# A nanobody against a Pleurotus lectin

The starting design was a 113-residue nanobody set against the strands and neighbouring loops of a lectin from Pleurotus.

Target sequence: MSYKFVVRVYQTNTNAFFKPVEASVYKAGTWANNDGEHILLLGYDTSAAIRLDAGSEHVVVFLGNHDKNVWCDIDTDIGGKSSAQLNMQYYDGQARERDRKKFQKSANITNKKARKFNVELVGDPSSHLLTANIIIH

Starting nanobody: DVQLVESGGGLVQPGGSLRLSCAASESLFNIGAVAWYRQGPGEQRELVAVIASDGDAFYADSVKGRFTISRDNAKNMVYLLMSNLRPEDTAVYYCNRGNRGPWGQGTQVTVSS

Predicted starting complex, target first:
Amino acid sequence: MSYKFVVRVYQTNTNAFFKPVEASVYKAGTWANNDGEHILLLGYDTSAAIRLDAGSEHVVVFLGNHDKNVWCDIDTDIGGKSSAQLNMQYYDGQARERDRKKFQKSANITNKKARKFNVELVGDPSSHLLTANIIIH
Amino acid sequence: DVQLVESGGGLVQPGGSLRLSCAASESLFNIGAVAWYRQGPGEQRELVAVIASDGDAFYADSVKGRFTISRDNAKNMVYLLMSNLRPEDTAVYYCNRGNRGPWGQGTQVTVSS
């Protein structure tokens, strides 16, 4: 595996507890869990997704690399699609391809219940070791 | 190898204020988000506040409006300004870059008349 993302989740709101319910990799990689810490081992020029749910609320975080650069994205309006289906939308001219090409190192979104979500990537892409901090308010 | 060291705790009367400090052994730019946790007597450790690398701050409902988390990247410091303190805020406070160890020694805050 060519990239490693250490994923840390912070949840500050006590009225909902988001649990990981689905994780996928587009082409090459794997997700692992080490004492509740999510580890993504990811191949070159691909991406992965992790979905967290609290009742009817959902958030999906995307982590990827392309041409020695890294990117992240986040969404809460998933339309009944799996994390794998959403991840595919970043490729082959599909709806999210422009978002992948922004190479965002952070993203924010607010869902219909006014809950705020943040993702940030930290680290030098050339080290192939990144931290992804997910903050759920 | 990143070390986060807590300081600034003490005894304070209800309604008082304290500022806790978290000193990082490495650049905060490389660490990203930093969080304050607390653990009261007989309780589980709980998240109090998080500050993201861009300075966005997030708070537990129990402290919202009373506590302010901030960061000074040039000094590699994160702060927790606690105002209008209540006896329920009595705890050992920890700063960390995740929800697991290693944990520092923490800094004791006691709110008592």

Nothing was tested at the bench: all structures and effects on binding were computed. Numbering runs sequentially along each chain rather than following an antibody scheme.

The binder's Ala33, Ala35, Leu47 and Val50 gathered around the target's Tyr10, while its Phe58 lay against the target's Thr12, Ile135 and His137. Binder residues Ala33 and Ser53 hydrogen-bonded to the target's Glu120, and Lys64 to its His137. In CDR3, the backbones of Arg97 and Gly98 bonded to the target's Arg8 and Tyr10, respectively, and Arg100 formed a salt bridge with its Glu37.

## 1. p.Gly32Ile

For the p.Gly32Ile mutant, predicted affinity declined. Gly32, in CDR1, had only grazed the target's Glu120, Val122 and Asn133, and with isoleucine the binder could not be placed reliably. A branched side chain may have crowded this spot or restricted the loop's backbone. The starting design remained the working design.

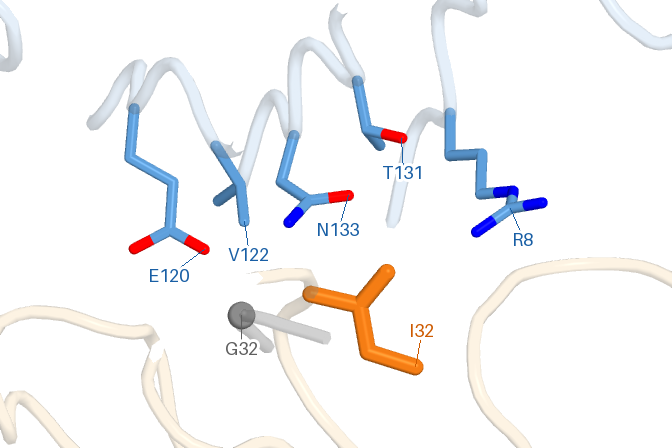
The p.Gly32Ile mutant laid onto the earlier pose, with the old side chain gray, the new one orange and the target's Glu120, Val122 and Asn133 among the blue residues. Here and below, any dashes link polar atoms that lie close in one sampled model; some don't hold up in repeat predictions, and the text doesn't count them.

## 2. p.Gly101Arg

When p.Gly101Arg was introduced into the working design, predicted binding improved greatly. Neither residue kept steady contact with the target at this CDR3 position, but the adjacent Arg100 now rested against the target's Arg8, despite their like charges. The benefit was presumably indirect, perhaps because replacing a flexible glycine steadied the loop. This mutant became the working design.

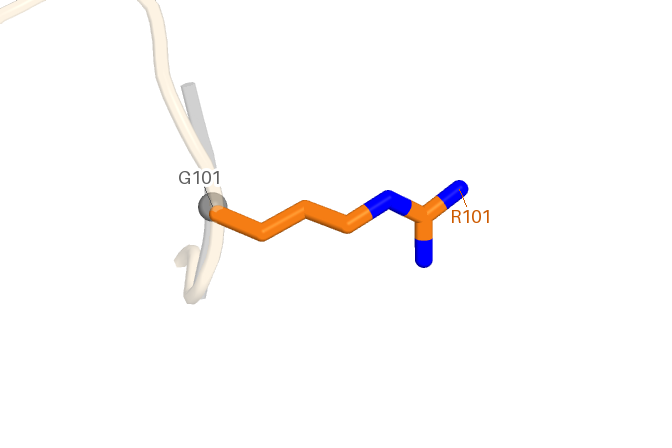
The p.Gly101Arg site, with no target residue close enough to be drawn.

## 3. p.Phe29Leu

The predicted effect of p.Phe29Leu on affinity was detrimental. Both side chains at this CDR1 position merely brushed the target's Val122, so the contacts did not explain the decline. The aromatic ring may have supported the loop from within. Phe29 was kept.

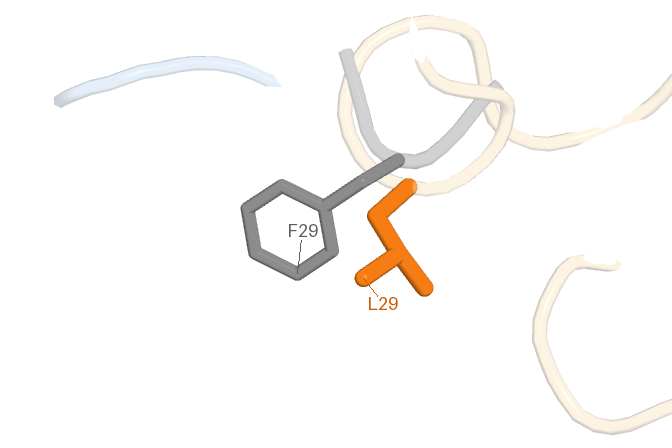
The p.Phe29Leu site, with no target residue near enough to appear.

## 4. p.Ala33His

With p.Ala33His installed, the nanobody was predicted to be a far inferior binder. Ala33, in CDR1, had nestled against the target's Tyr10 and Asn133 while its backbone bonded to Glu120. The mutant had no dependable pose, suggesting that an imidazole ring could not fit where a methyl group had. The mutation was discarded.

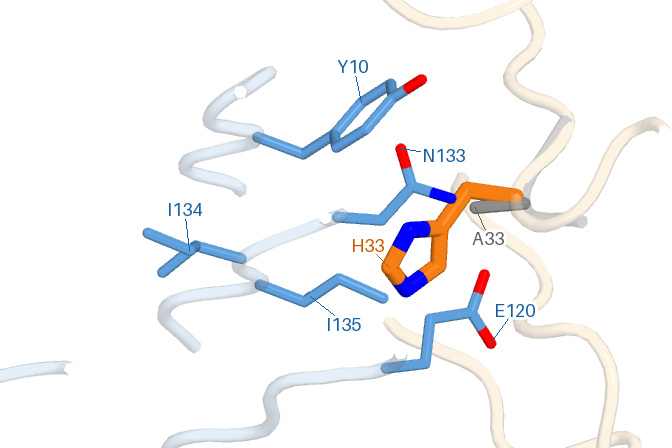
The p.Ala33His mutant laid onto the earlier pose, near the target's Tyr10, Glu120 and Asn133.

## 5. p.Val50Thr

In sum, p.Val50Thr was a large predicted setback. Val50, in CDR2, had leaned on the target's Tyr10 and Ile135, and threonine left the binding mode uncertain. The two residues are nearly alike in shape, so the likely cost was a hydroxyl group in hydrophobic surroundings. Valine stayed.

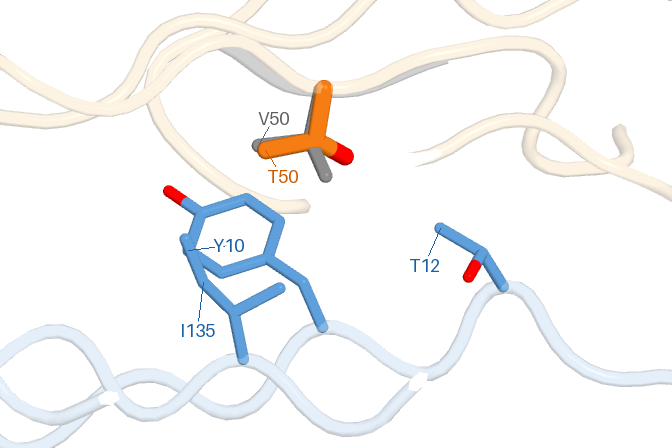
The p.Val50Thr mutant laid onto the earlier pose, beside the target's Tyr10, Thr12 and Ile135.

## 6. p.Arg97Ser

For the p.Arg97Ser mutant, computed affinity fell sharply. The binder's Arg97 had lain along the target's Arg8 and bonded to it through the backbone. Serine removed a potential charge repulsion, yet no convincing complex emerged. The long side chain's packing probably outweighed that repulsion, and Arg97 was retained.

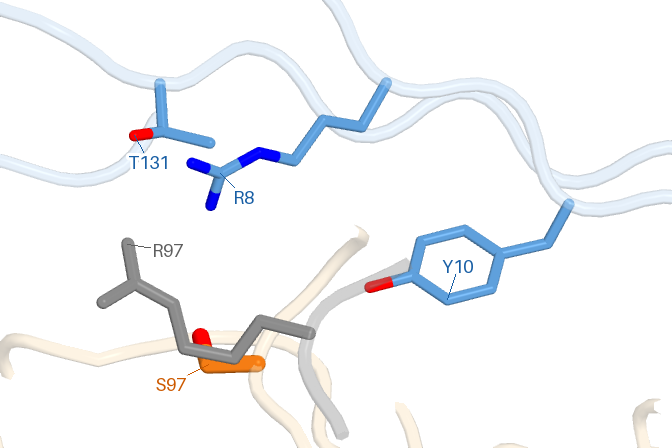
The p.Arg97Ser site with the target's Arg8, Tyr10 and Thr131.

## 7. p.Gly32Lys

When p.Gly32Lys entered the working design, predicted binding weakened greatly. Lysine might have paired with the target's Glu120, which glycine had skimmed, but the model could not settle on a pose. As with isoleucine, the position seemed to need glycine's small size or backbone freedom. Gly32 remained.

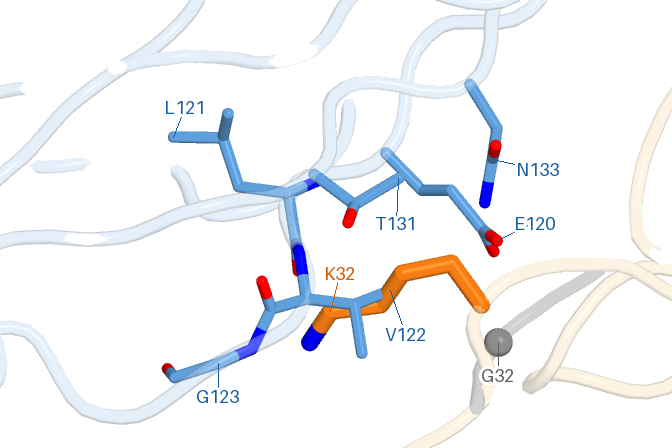
The p.Gly32Lys mutant laid onto the earlier pose, near the target's Glu120, Val122 and Asn133.

## 8. p.Gly98Met

The modelled effect of p.Gly98Met on affinity was strongly detrimental. Gly98 had brought the CDR3 backbone within hydrogen-bonding distance of the target's Tyr10. With methionine the binder had no trustworthy placement, possibly because a side chain obstructed that close approach. The mutation was dropped.

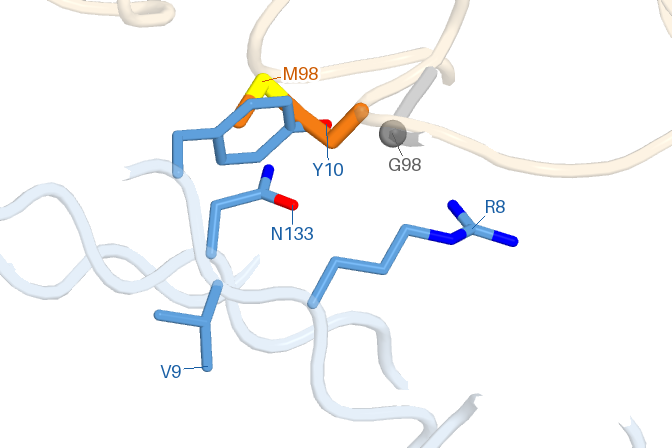
The p.Gly98Met mutant laid onto the earlier pose, beside the target's Arg8, Val9 and Tyr10.

## 9. p.Arg100Ile

With p.Arg100Ile in place, the nanobody was expected to bind much less well. Isoleucine still touched the target's Glu37, but arginine's salt bridge to it and contact with Arg8 were gone. A new backbone hydrogen bond from the binder's Arg97 to the target's Tyr10 apparently could not compensate. Arg100 was kept.

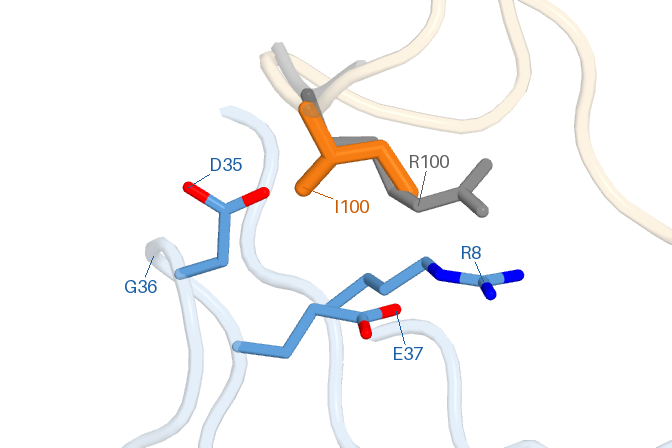
The p.Arg100Ile site with the target's Arg8, Asp35 and Glu37.

## 10. p.Ala33Leu

Overall, p.Ala33Leu was a severe setback in the prediction. Alanine's snug fit against the target's Tyr10 and Asn133 gave way to an unresolved binding mode. Since nonpolar leucine fared badly as histidine had, size seemed a likelier cause than polarity. The working design was unchanged.

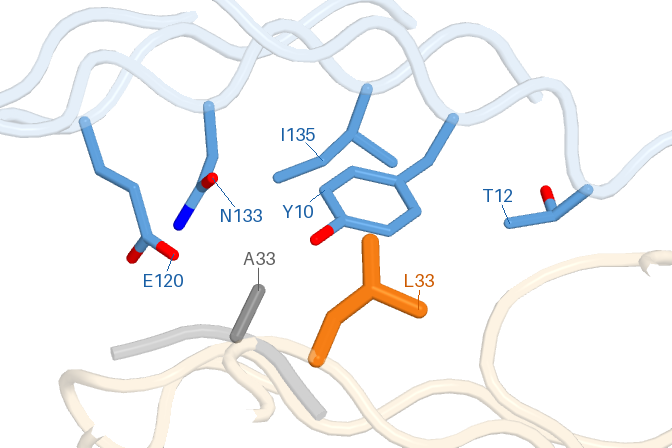
The p.Ala33Leu site with the target's Tyr10, Glu120, Asn133 and Ile135.

## 11. p.Ser53Thr

For the p.Ser53Thr mutant, expected affinity declined. Threonine preserved this CDR2 position's backbone and side-chain hydrogen bonds to the target's Glu120. Farther away, the binder's Arg100 no longer pressed against the target's Glu37. The added methyl may have shifted the binder slightly, although the local contacts showed no cause. Serine stayed.

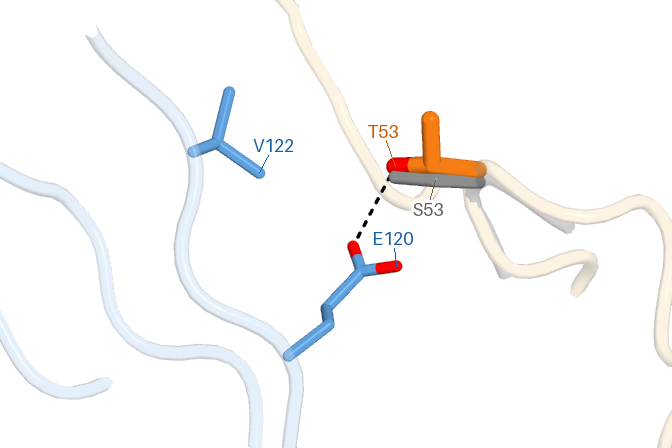
The p.Ser53Thr site with the target's Glu120 and Val122.

## 12. p.Gly98Glu

When p.Gly98Glu was introduced, modelled binding deteriorated markedly. Glutamate offered a charge complementary to the target's nearby Arg8, but glycine's backbone bond to Tyr10 was replaced by no credible arrangement. Together with the methionine result, this pointed to a constraint of space or backbone shape. The mutation was not adopted.

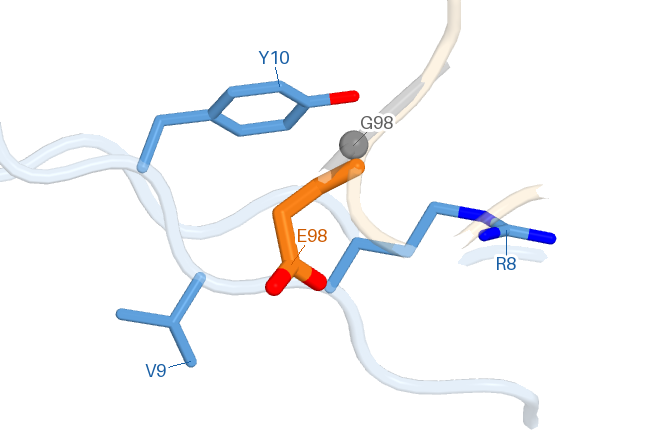
The p.Gly98Glu site with the target's Arg8, Val9 and Tyr10.

## 13. p.Arg97Phe

The computed effect of p.Arg97Phe on affinity was unfavorable. Phenylalanine kept contact with the target's Arg8 but lost the backbone hydrogen bond. The binder's Asn99 gained hydrogen bonds to the target's Asp35 and Glu37, while Arg100 lost its packing against Arg8 and Glu37. A large ring seemed to replace arginine better than serine had, though at the price of rearranged CDR3 contacts. Arg97 remained.

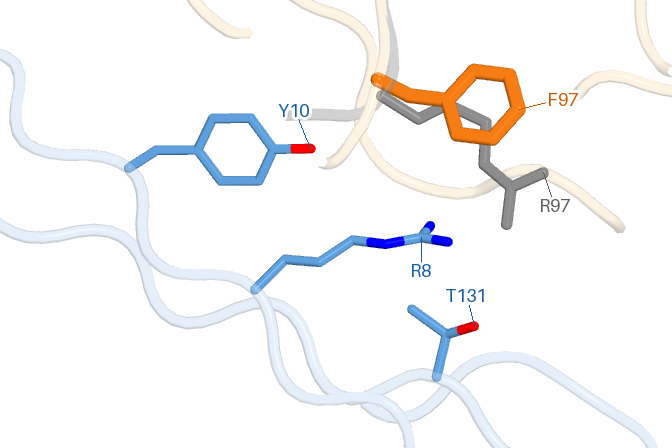
The p.Arg97Phe site with the target's Arg8, Tyr10 and Thr131.

## 14. p.Ile31Phe

With p.Ile31Phe installed, the nanobody was modelled as an inferior binder. Ile31, in CDR1, had made only glancing contact with the target's Val122 and Asn133, whereas Phe31 formed a backbone hydrogen bond to Asn133. That gain left the decline unexplained. Isoleucine was retained.

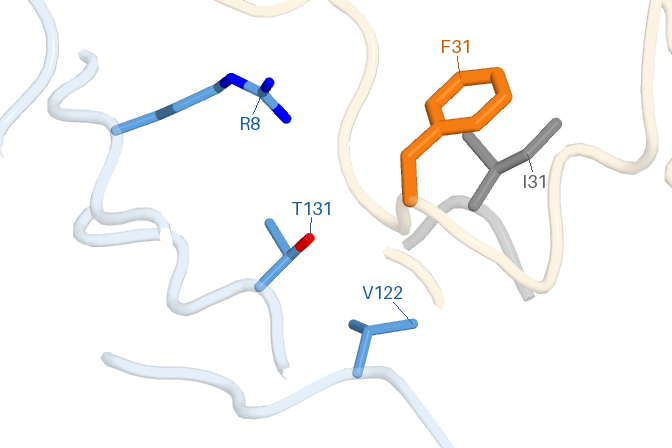
The p.Ile31Phe site with the target's Arg8, Val122 and Thr131.

## 15. p.Ala33Trp

In sum, p.Ala33Trp was a major predicted setback. Tryptophan put the largest side chain into alanine's niche by the target's Tyr10 and Asn133, and no reliable pose was found. Polar, aliphatic and aromatic replacements had now all fared poorly, consistent with a tight limit on volume. Ala33 stayed.

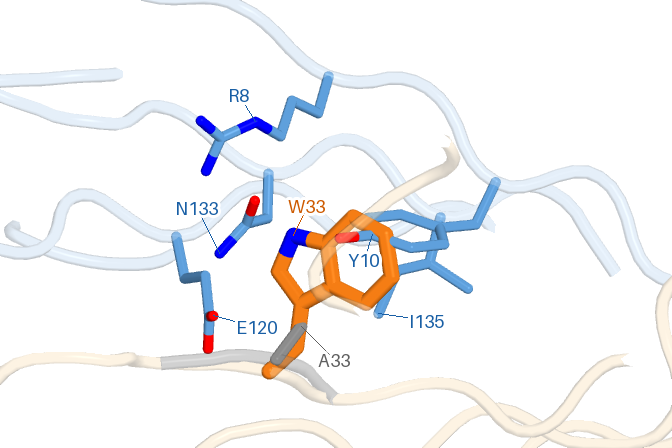
The p.Ala33Trp mutant laid onto the earlier pose, near the target's Tyr10, Glu120 and Asn133.

## 16. p.Arg100Tyr

For the p.Arg100Tyr mutant, predicted affinity dropped steeply, and the binder's placement became uncertain. Tyrosine can donate a hydrogen bond but cannot reproduce arginine's salt bridge to the target's Glu37. Like isoleucine, it suggested that this position depended on a positive charge. The mutation was set aside.

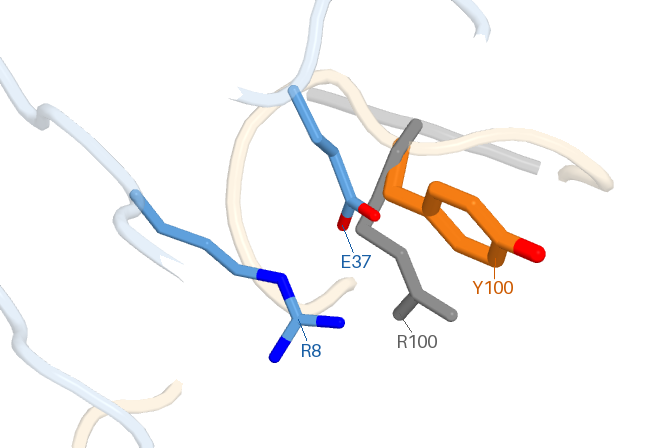
The p.Arg100Tyr site with the target's Arg8 and Glu37.

## 17. p.Asn30Asp

When p.Asn30Asp was placed in the working design, computed binding weakened. Either residue at this CDR1 position scarcely reached the target's Val122. However, the binder's Arg100 lost its salt bridge to the target's Glu37 and its packing against Glu37 and Arg8. That loss plausibly mattered, though how the new negative charge caused it was unclear. Asn30 was kept.

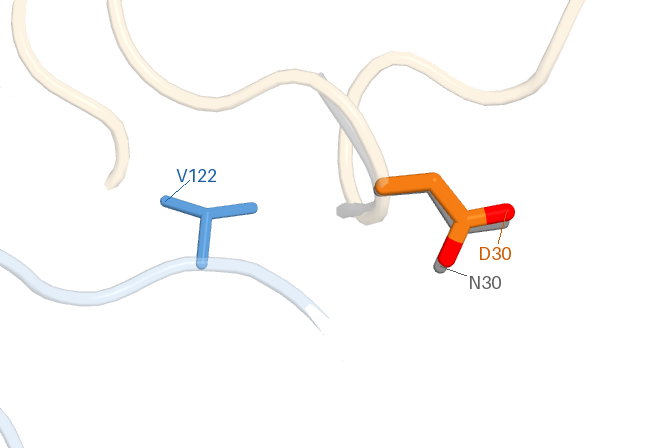
The p.Asn30Asp site with the target's Val122.

## 18. p.Phe58Ile

The predicted effect of p.Phe58Ile on affinity was strongly beneficial. At this CDR2 position, isoleucine kept phenylalanine's contacts with the target's Thr12, Ile135 and His137, gave up Asn118, and reached Tyr10 and Gln11. The binder's Asp56 gained a salt bridge to the target's Lys116 and a hydrogen bond to His137, and the backbone of its Tyr59 bonded to the target's Thr12.

The binder's Leu47 lost touch with the target's Tyr10, as did its Val50 with Ile135. Even so, the smaller, branched side chain appeared to let CDR2 settle more closely. This mutant became the working design.

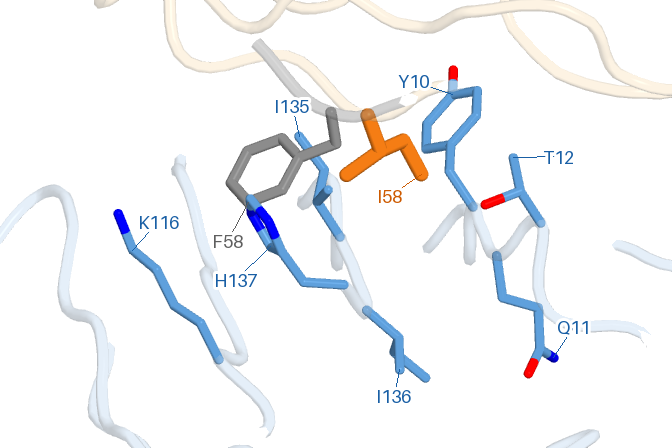
The p.Phe58Ile site with the target's Tyr10, Gln11, Thr12, Lys116, Ile135 and His137.

## What the predictions favored

The best design was p.Phe58Ile + p.Gly101Arg, predicted to bind far better than the start, with a confidently modelled interface.

Final nanobody: DVQLVESGGGLVQPGGSLRLSCAASESLFNIGAVAWYRQGPGEQRELVAVIASDGDAIYADSVKGRFTISRDNAKNMVYLLMSNLRPEDTAVYYCNRGNRRPWGQGTQVTVSS

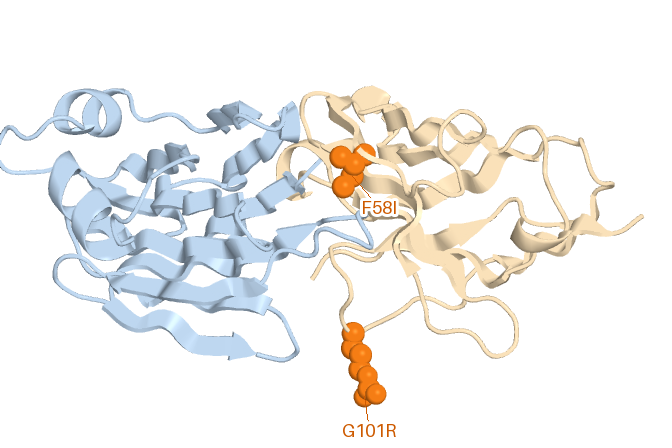
The final complex, with the target pale blue, the binder pale orange and the side chains that differ from the start as orange spheres.

The predictions favored a close, largely nonpolar fit around the target's Tyr10, supplied by the binder's Ala33, Ala35, Val50 and Ile58. Position 33 needed to be small and position 50 hydrophobic, while at 58 a branched aliphatic side chain outperformed an aromatic ring. Glycine was preferred at binder positions 32 and 98.

Polar contacts framed this center. The binder's Ser53 offered a small hydrogen-bonding side chain to the target's Glu120, its acidic Asp56 met Lys116 and His137, and its basic Arg100 paired with Glu37. The binder's Arg97 was favored beside the target's Arg8 despite their shared charge, and Arg101 helped without steady contact of its own.

The changes to avoid, by these predictions, were added bulk at binder positions 32, 33 and 98, a hydroxyl at 50, and loss of arginine at 97 or 100. Even conservative substitutions at 29, 30 and 53, and a larger hydrophobic residue at 31, lowered predicted affinity.